A proline on one of the target's strands is the landmark of this site, its ring offering a small, rigid, nonpolar surface. Beyond it lie a short loop and helices rich in arginine. The target is an oxidoreductase from an unclassified Streptomyces, or possibly one domain of it, and the binder is a 78-residue minibinder. Every structure and binding outcome described here is a computer prediction, and none has been measured.

Target sequence: MSTARPAMSPEKRGTTMLELPTPRLLSDDQRDGRACPWCADPVTEDTGIDLGVRPGPLGTPIHPWACQPCVHRVAVERYGRHPRYCQRCERAPDRCEARRTLGRLVEETR

Starting binder: NNPNLTPAQREAQRRFEEYLRMLVRFYGEQIAEHIEELEEEGLSEEDRAAVLAEIAELIAHMAENLAEAIEAYAEALQ

Computed backbone of the complex, before any changes:
């Protein structure tokens, strides 16, 4: 791996699975990772959680970052909702990557 | 019309193409994951409809972002 030493990509960490408010309604600070997209509290590289680069409005990428409490809340909600629609979780829960990733995210943000 | 692109127009084209690749990667991975869910046995009709609704929402968001990107690119070429 030739990049700087990241802890884990947002895709593997699962934060890209967390749905944002409508991107057009986000402020510039929220789009650029200086404020949480859910609560608008300021975030920094030390306090925030990387939600991954995503498509944004008007052909412009956004790079949101969120506070830990909001990531936990949203991840818990997504984790509880996921098994309702995922047959892998009923058949082979150990092999459902989405469930494992969300569960790990919930524990990491506790 | 066959315009020679200025340096600024060529940069806008590069940005547009890079955005398209990101758009396809970001939404395509999520759609593929949901398609795998549809292929599994034992889904109820309600669960199948919910997965299809999630796919439809992803496609709608992707289409909206694409349309906005096309308009921004067309404006940059003026």
């Amino acid at each position: 791996m030739s990049t700087a030493r990241p802890a884990m990509s947002p895709e593997k960490r699962g934060t890209t699975m967390l749905e944002l408010p409508t991107p057009r309604l986000l402020s510039d600070d929220q789009r650029d990772g200086r404020a949480c997209p859910w609560c608008a509290d300021p975030v920094t590289e030390d306090t925030g959680i990387d939600l991954g680069v995503r498509p944004g409005p008007l052909g412009t990428p956004i790079h949101p970052w969120a506070c830990q409490p909001c990531v936990h809340r949203v991840a818990v909600e997504r984790y509880g909702r996921h098994p309702r629609y995922c047959q892998r979780c009923e058949r082979a829960p150990d092999r459902c990557e989405a469930r494992r990733t969300l569960g790990r995210l919930v524990e990491e943000t506790r | 019309n066959n315009p020679n692109l200025t340096p600024a127009q060529r940069e806008a084209q590069r940005r547009f193409e890079e955005y398209l690749r990101m758009l396809v990667r970001f939404y395509g991975e999520q759609i593929a994951e949901h398609i795998e869910e549809l292929e599994e046995e034992g889904l109820s009709e309600e669960d199948r409809a919910a997965v299809l609704a999630e796919i439809a929402e992803l496609i709608a968001h992707m289409a909206e972002n694409l349309a906005e990107a096309i308009e921004a690119y067309a404006e940059a070429l003026q």

At the start, the binder's first helix gathers Tyr19, Met22, Leu23, Phe26 and Tyr27 around that proline, the target's Pro55. Further along, binder Glu33 and Glu36 form salt bridges with target Arg88. On the binder's second helix, Asp47, Ala50 and Val51 lie against target Tyr85, Glu64 pairs with target Arg24, and Glu68 meets target Leu58. Each candidate makes a few substitutions in the working design, the best binder so far, and is compared with it.

What happens with F26L on the first helix and A72V on the second? The candidate is predicted to bind worse. Leu26 still rests against the target's Arg54 and Pro55, though with less surface than an aromatic ring, and Val72 only grazes target Leu58, as alanine did. Binder Asn65 gains a hydrogen bond to target Arg24, while binder Glu36 and Glu40 lose hold of target Arg88 and Gln87. The smaller side chain at 26 may be the cost, and the starting design stays.

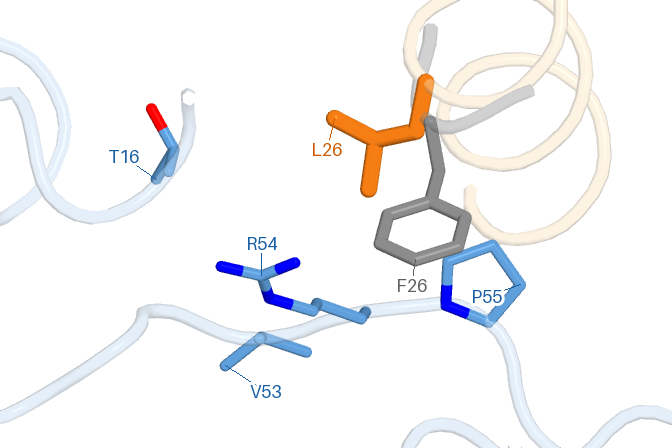
F26L near target Arg54 and Pro55, with the old binder laid onto the new pose; close-ups show the old side chain gray, the new one orange and target residues blue. The close-ups each come from a single predicted structure, whose polar contacts are dashed; some don't hold up in repeat predictions, and the text doesn't count them.

How does Y27M on the first helix fare with E68L on the second? Predicted binding is sharply reduced. The binder's Tyr27 had lain against target Pro55, and Glu68 had both touched target Leu58 and hydrogen-bonded to its backbone. Methionine lacks the ring, and leucine's side chain cannot hydrogen-bond. The candidate cannot be placed reliably on the target, so there are no new contacts to read, and either loss could be responsible.

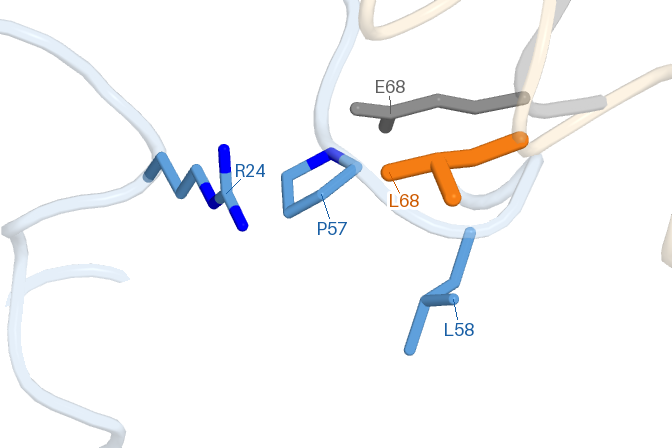
E68L beside target Arg24, Pro57 and Leu58.

What about two alanines on the second helix, N65A and E68A? This candidate underperforms badly in silico, with no dependable bound arrangement. Binder Asn65 had only skimmed the target's Pro55 and Gly56, whereas Glu68 held the backbone of Leu58. Alanine suits a helix but has neither the reach nor the polar group for that bond, making position 68 the likelier source of trouble.

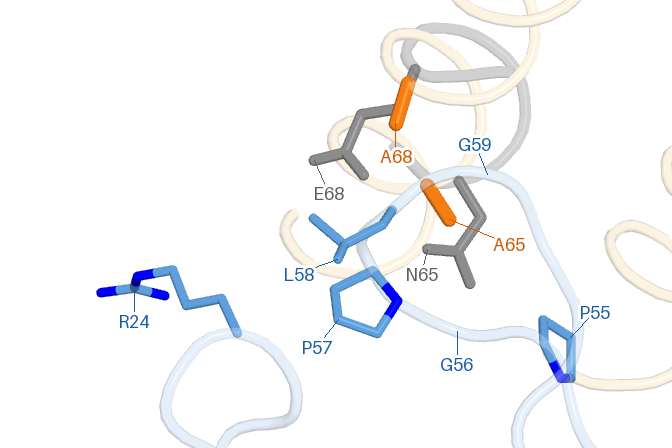
E68A and N65A near target Arg24 and the stretch from Pro55 to Gly59.

What do E40S, in the loop between the helices, and E64Y and E68Y, on the second helix, do together? They give a design predicted to bind much worse, its placement uncertain. The three glutamates had met the target's Gln87, Arg24 and Leu58, respectively. Serine is shorter, and tyrosine is bulky and uncharged, so it cannot replace the salt bridge to Arg24. With three contact positions altered, the blame cannot be divided.

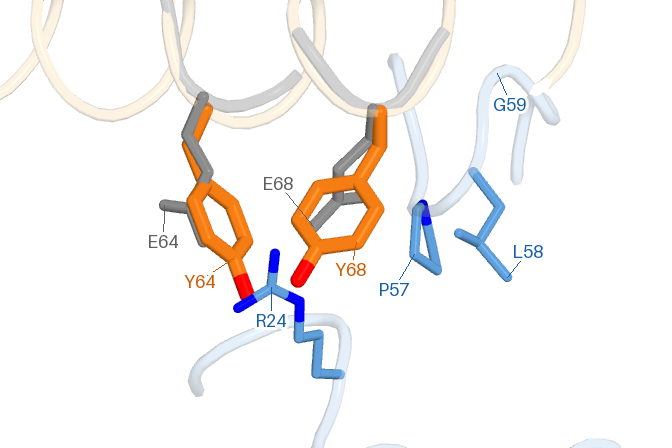
E68Y and E64Y laid onto the earlier design's pose, near target Arg24, Pro57 and Leu58.

How does the binder respond to Y19H and E37W on the first helix, plus E40T in the loop? Predicted binding falls steeply, and no trustworthy complex emerges. Binder Tyr19 had nestled among the target's Pro55, Gly59, Thr60 and Pro61 while hydrogen-bonding to the backbone of Gly56. Histidine is shorter and more polar, and may manage neither job. Tryptophan also adds bulk where Glu37 just brushed target His82 and Tyr85, and threonine replaces the glutamate that met target Gln87.

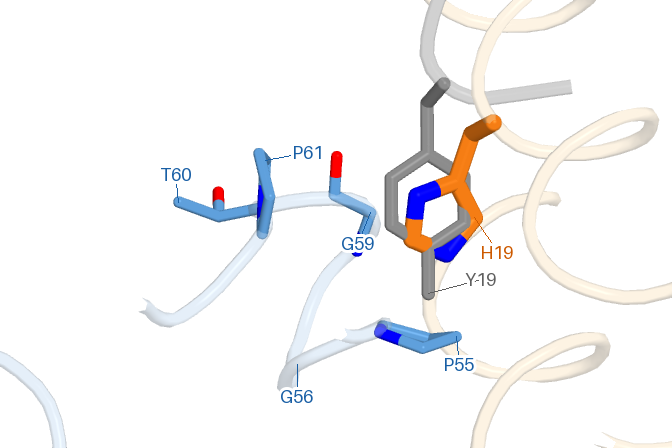
Y19H among target Pro55, Gly56, Gly59, Thr60 and Pro61.

What comes of M22L and E29D, both on the first helix? The candidate is predicted to bind better. Leu22 touches the same target residues as methionine did: Val53, Arg54, Pro55 and Pro61. Position 29 has no lasting contact before or after. Leucine is less flexible and may settle into this largely nonpolar patch at lower cost, though the unchanged contacts cannot establish that. Both substitutions enter the working design.

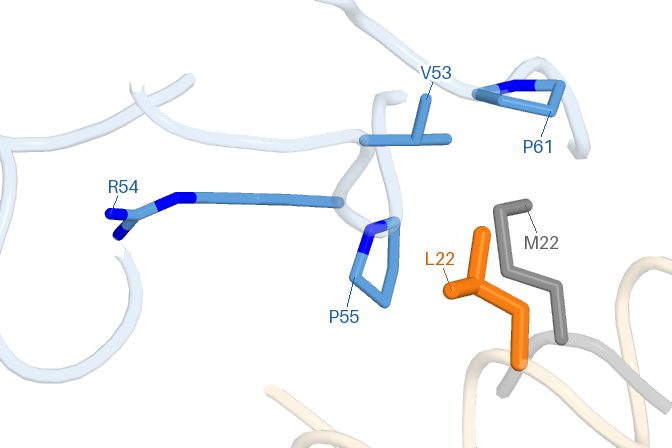
M22L against target Val53, Arg54, Pro55 and Pro61.

Where do E40K in the loop and A69P on the second helix lead? To a large drop in predicted binding. Lys40 replaces a like-charge encounter with target Glu90 by a salt bridge and hydrogen-bonds to the backbone of target Pro83 and Arg84, while binder Glu41 picks up target Gln87 and Arg91. But Pro69 now presses on target Gly59, and neighboring binder Glu68 loses its bond to the Leu58 backbone. Proline interrupts a helix's own hydrogen bonding, and that disturbance may outweigh all the new contacts.

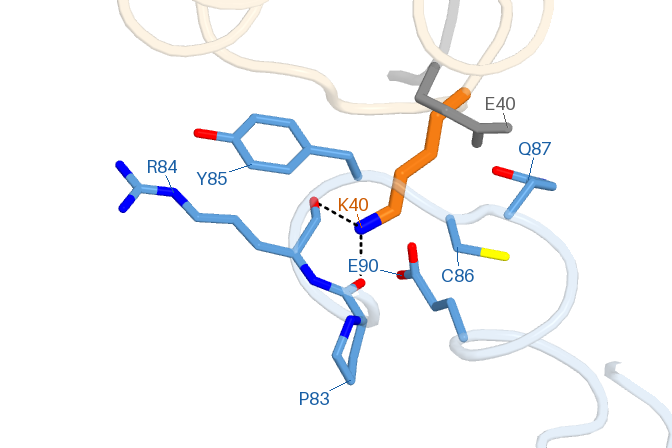
E40K beside target Pro83 through Gln87 and Glu90.

And E40D in the loop with E68R on the second helix? The pair is predicted to bind far worse. Asp40 behaves much like the glutamate, touching target Gln87 and staying close to the like charge of Glu90. Arg68 still lies against target Leu58 but loses the backbone hydrogen bond. Arginine cannot accept a hydrogen bond as glutamate does, and it brings positive charge toward target Arg24, so it is the more plausible culprit.

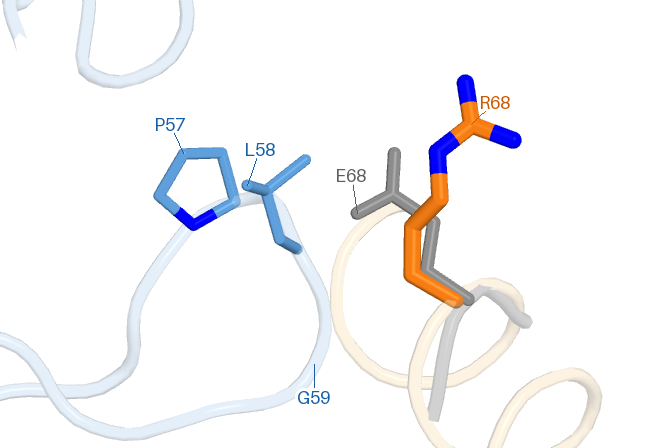
E68R beside target Pro57, Leu58 and Gly59.

What follows from Y19V on the first helix and A72K on the second? Predicted binding is greatly reduced, and the model cannot settle on a complex. Valine has neither tyrosine's ring to cover the target's Pro55 and Pro61 nor its hydroxyl for bonding to Gly56. Lysine adds a charge where alanine sat at the edge of target Leu58. Both replacements of Tyr19 so far have come in poor candidates, suggesting that it matters, though neither came alone.

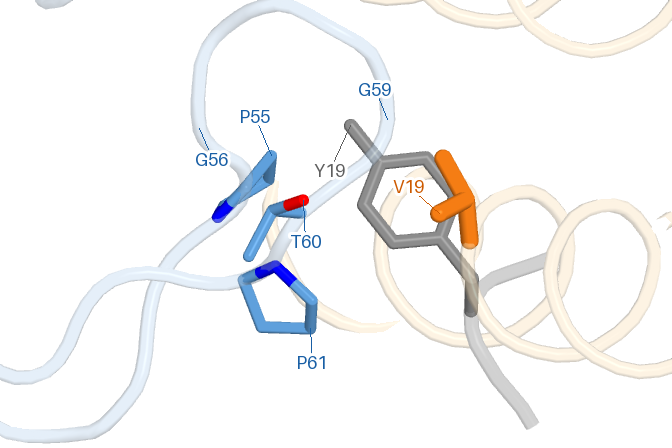
Y19V among target Pro55, Gly56, Gly59, Thr60 and Pro61.

How do L22Y on the first helix and E54W and E68N on the second work out? The candidate heavily underperforms in silico and finds no credible placement. Tyrosine may crowd the patch around target Val53 and Pro61 that leucine occupied. Tryptophan removes binder Glu54's proximity to the like-charged target Glu19, but also its salt bridge with Arg81. Asparagine may be too short to reach the Leu58 backbone.

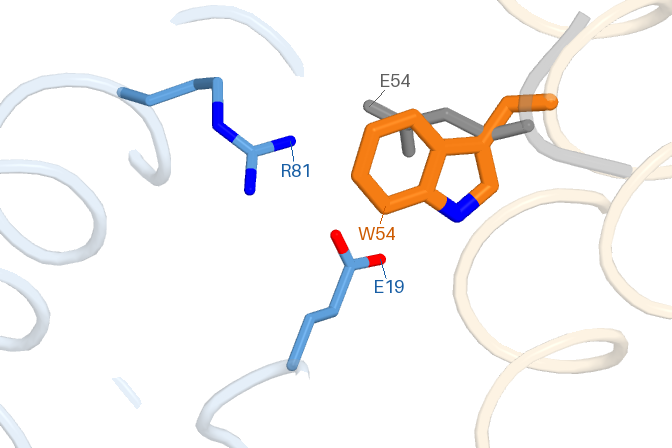
E54W laid onto the earlier design's pose, near target Glu19 and Arg81.

What is the effect of D47E and A72V, both on the second helix? Predicted binding is improved. The binder repositions, and Glu47 gives up aspartate's salt bridge with target Arg84 and its contact with Tyr85. Val72 now sits properly against target Leu58, a good nonpolar match. Yet A72V also appeared in the weaker candidate with F26L, where it scarcely reached Leu58, so its value may depend on how the binder sits. Both substitutions are carried forward.

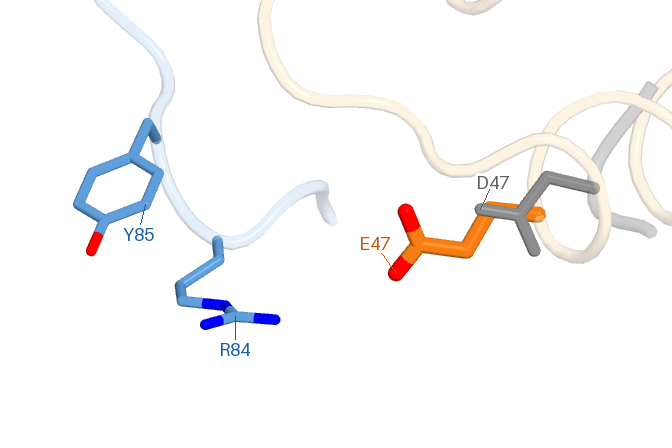
D47E near target Arg84 and Tyr85.

What changes with E33F on the first helix and V51L and L52E on the second? Predicted binding is essentially unchanged. Where Glu33 only brushed target Ala98, Phe33 rests on target His82. Leu51 reaches target Tyr85, which valine was no longer touching, and position 52 stays out of contact. Binder Gly42 also adds a backbone hydrogen bond to target Gln87. The added contacts bring no evident gain, and the working design stands.

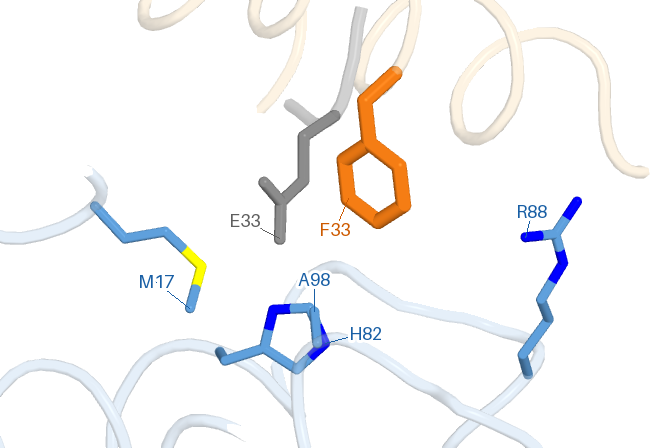
E33F with target Met17, His82, Arg88 and Ala98.

How about L23S on the first helix with E54Q on the second? This one is predicted to bind worse. Small, polar Ser23 keeps only a trace of leucine's contact with target Pro55. Neutral Gln54 gives up the salt bridges that glutamate made with target Arg78 and Arg81, and merely skims Tyr85. The binder moves, bringing its Glu40 against target Arg88, which apparently does not make up for the losses.

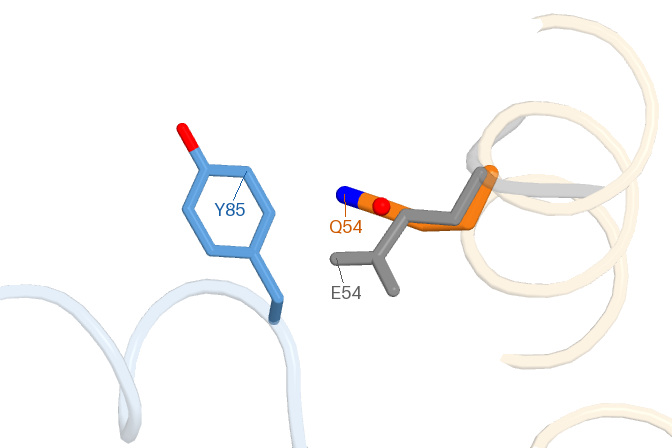
E54Q near target Tyr85, with the old binder laid onto the new pose.

What do three consecutive substitutions on the first helix, E33F, H34R and I35E, produce? A candidate that outperforms the working design in silico. As the binder resettles, Phe33 lies against the target's Met17, Arg78 and Ala98. Arg34 forms a salt bridge with target Glu19 where histidine had no stable partner, although it also nears the like charge of Arg78. Position 35 remains out of contact.

Elsewhere, binder Gln30 bonds to the backbone of target Thr16, and Glu36 engages target Cys96 and the Glu97 backbone, while Glu40 loses a salt bridge with Arg88. E33F brought no net gain in its earlier combination, so the benefit probably depends on its new neighbors or comes from them. All three join the working design.

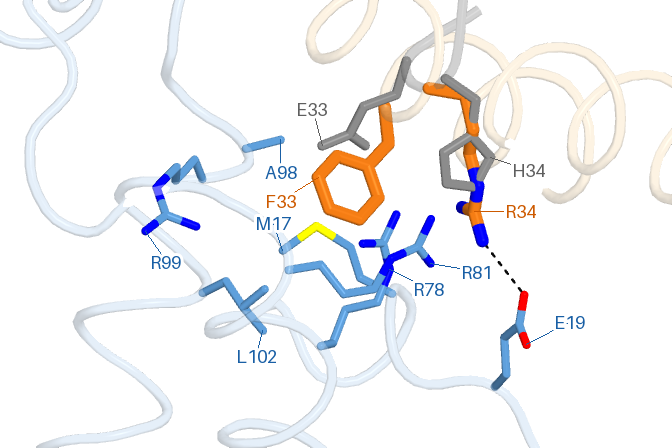
E33F and H34R with target Met17, Glu19, Arg78, Arg81 and Ala98.

What happens when two acids become amides, E39N on the first helix and E68Q on the second? Predicted binding is reduced. Glu39 had salt bridges with target Arg88 and Arg95, and Asn39 holds on to neither. Gln68 preserves the contact and backbone hydrogen bond with target Leu58, but loses the salt bridge glutamate had by now formed with Arg24. Binder Glu36 also lets go of target Ala98. The lost charges are a likely explanation, and the candidate is set aside.

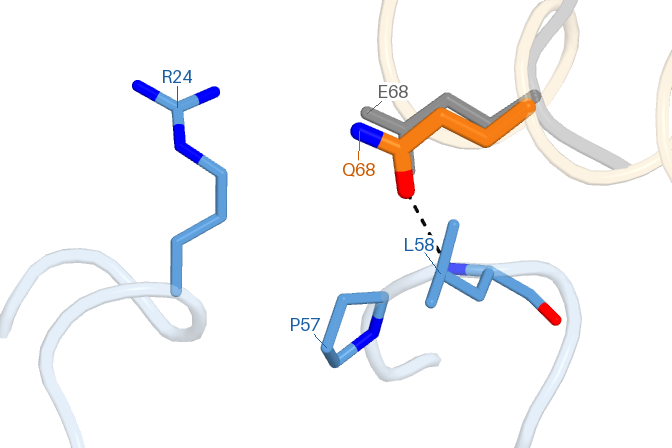
E68Q beside target Arg24, Pro57 and Leu58.

How do R34E and E39D on the first helix compare? They are predicted to bind much worse. Reversing the charge at 34 removes the salt bridge with target Glu19. Asp39 keeps its charge yet loses Arg88 and Arg95, hinting that length matters too. The binder slides, and although its Glu40 picks up target Arg88, its Arg25, Gln30 and Phe33 part from target Glu11, Thr16 and Arg78, respectively.

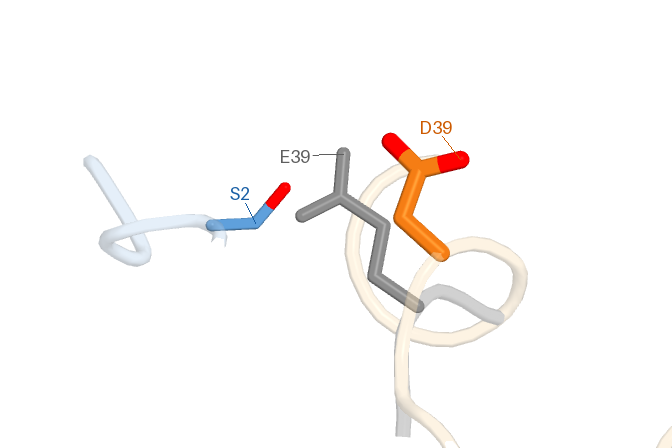
E39D near target Ser2, with the old binder laid onto the new pose.

What results from E36W on the first helix and E54Y on the second? The candidate underperforms in silico by a wide margin. Glu36 had hydrogen-bonded to the backbone of target Glu97, Ala98 and Arg99, a natural job for a carboxylate. With the binder displaced, Trp36 instead touches target Thr3 and Arg5. Tyr54 trades the salt bridge with target Arg81 for contact with Glu19, and binder Glu39 loses its bridge to Arg88. Aromatic bulk seems a poor exchange for these polar links.

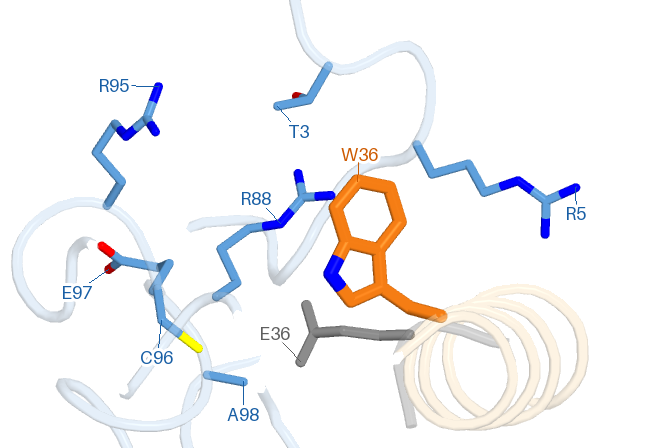
E36W with target Thr3, Arg5, Arg88 and Arg95 through Ala98.

The best design overall carries M22L, E29D, E33F, H34R, I35E, D47E and A72V. It is predicted to bind far better than the starting binder, and its interface is modelled with confidence.

Final binder: NNPNLTPAQREAQRRFEEYLRLLVRFYGDQIAFREEELEEEGLSEEERAAVLAEIAELIAHMAENLAEAIEVYAEALQ

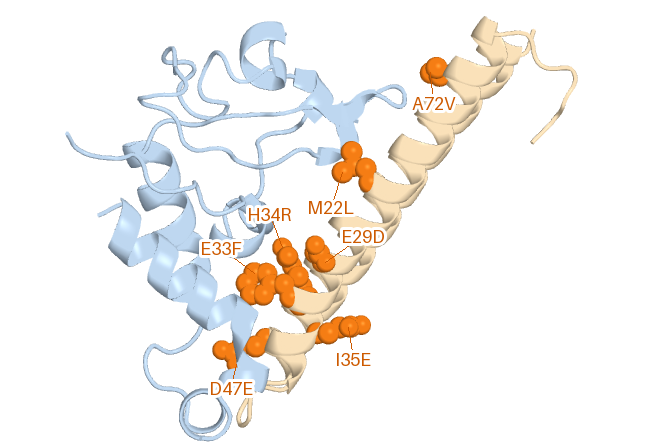
The final complex, with the target pale blue, the binder pale orange and side chains that differ from the start as orange spheres.

The predictions favor a nonpolar cluster around the target's Pro55: Tyr19 with its bond to the Gly56 backbone, leucines at 22 and 23, and aromatic rings at 26 and 27. At target Leu58 they favor Val72 and a glutamate at 68, which can both hydrogen-bond to the backbone and pair with Arg24.

Across the arginine-rich helices, the preferred binder residues are mostly glutamates: Glu37 for target Arg78, Glu54 for Arg81, Glu39 for Arg88 and Arg95, and Glu36 for the backbone from Glu97 to Arg99. Among them, Phe33 covers target Met17 and Ala98, Gln30 bonds to the Thr16 backbone, and Arg25 and Arg34 answer the target's Glu11 and Glu19.

Because substitutions always came in groups, these preferences are inferences. Taken together, the predictions argue against shrinking the side chains around Pro55, placing a proline next to Glu68, and replacing the glutamates at 36, 39, 54 or 68 with shorter, neutral or positive residues, even when new contacts appear elsewhere.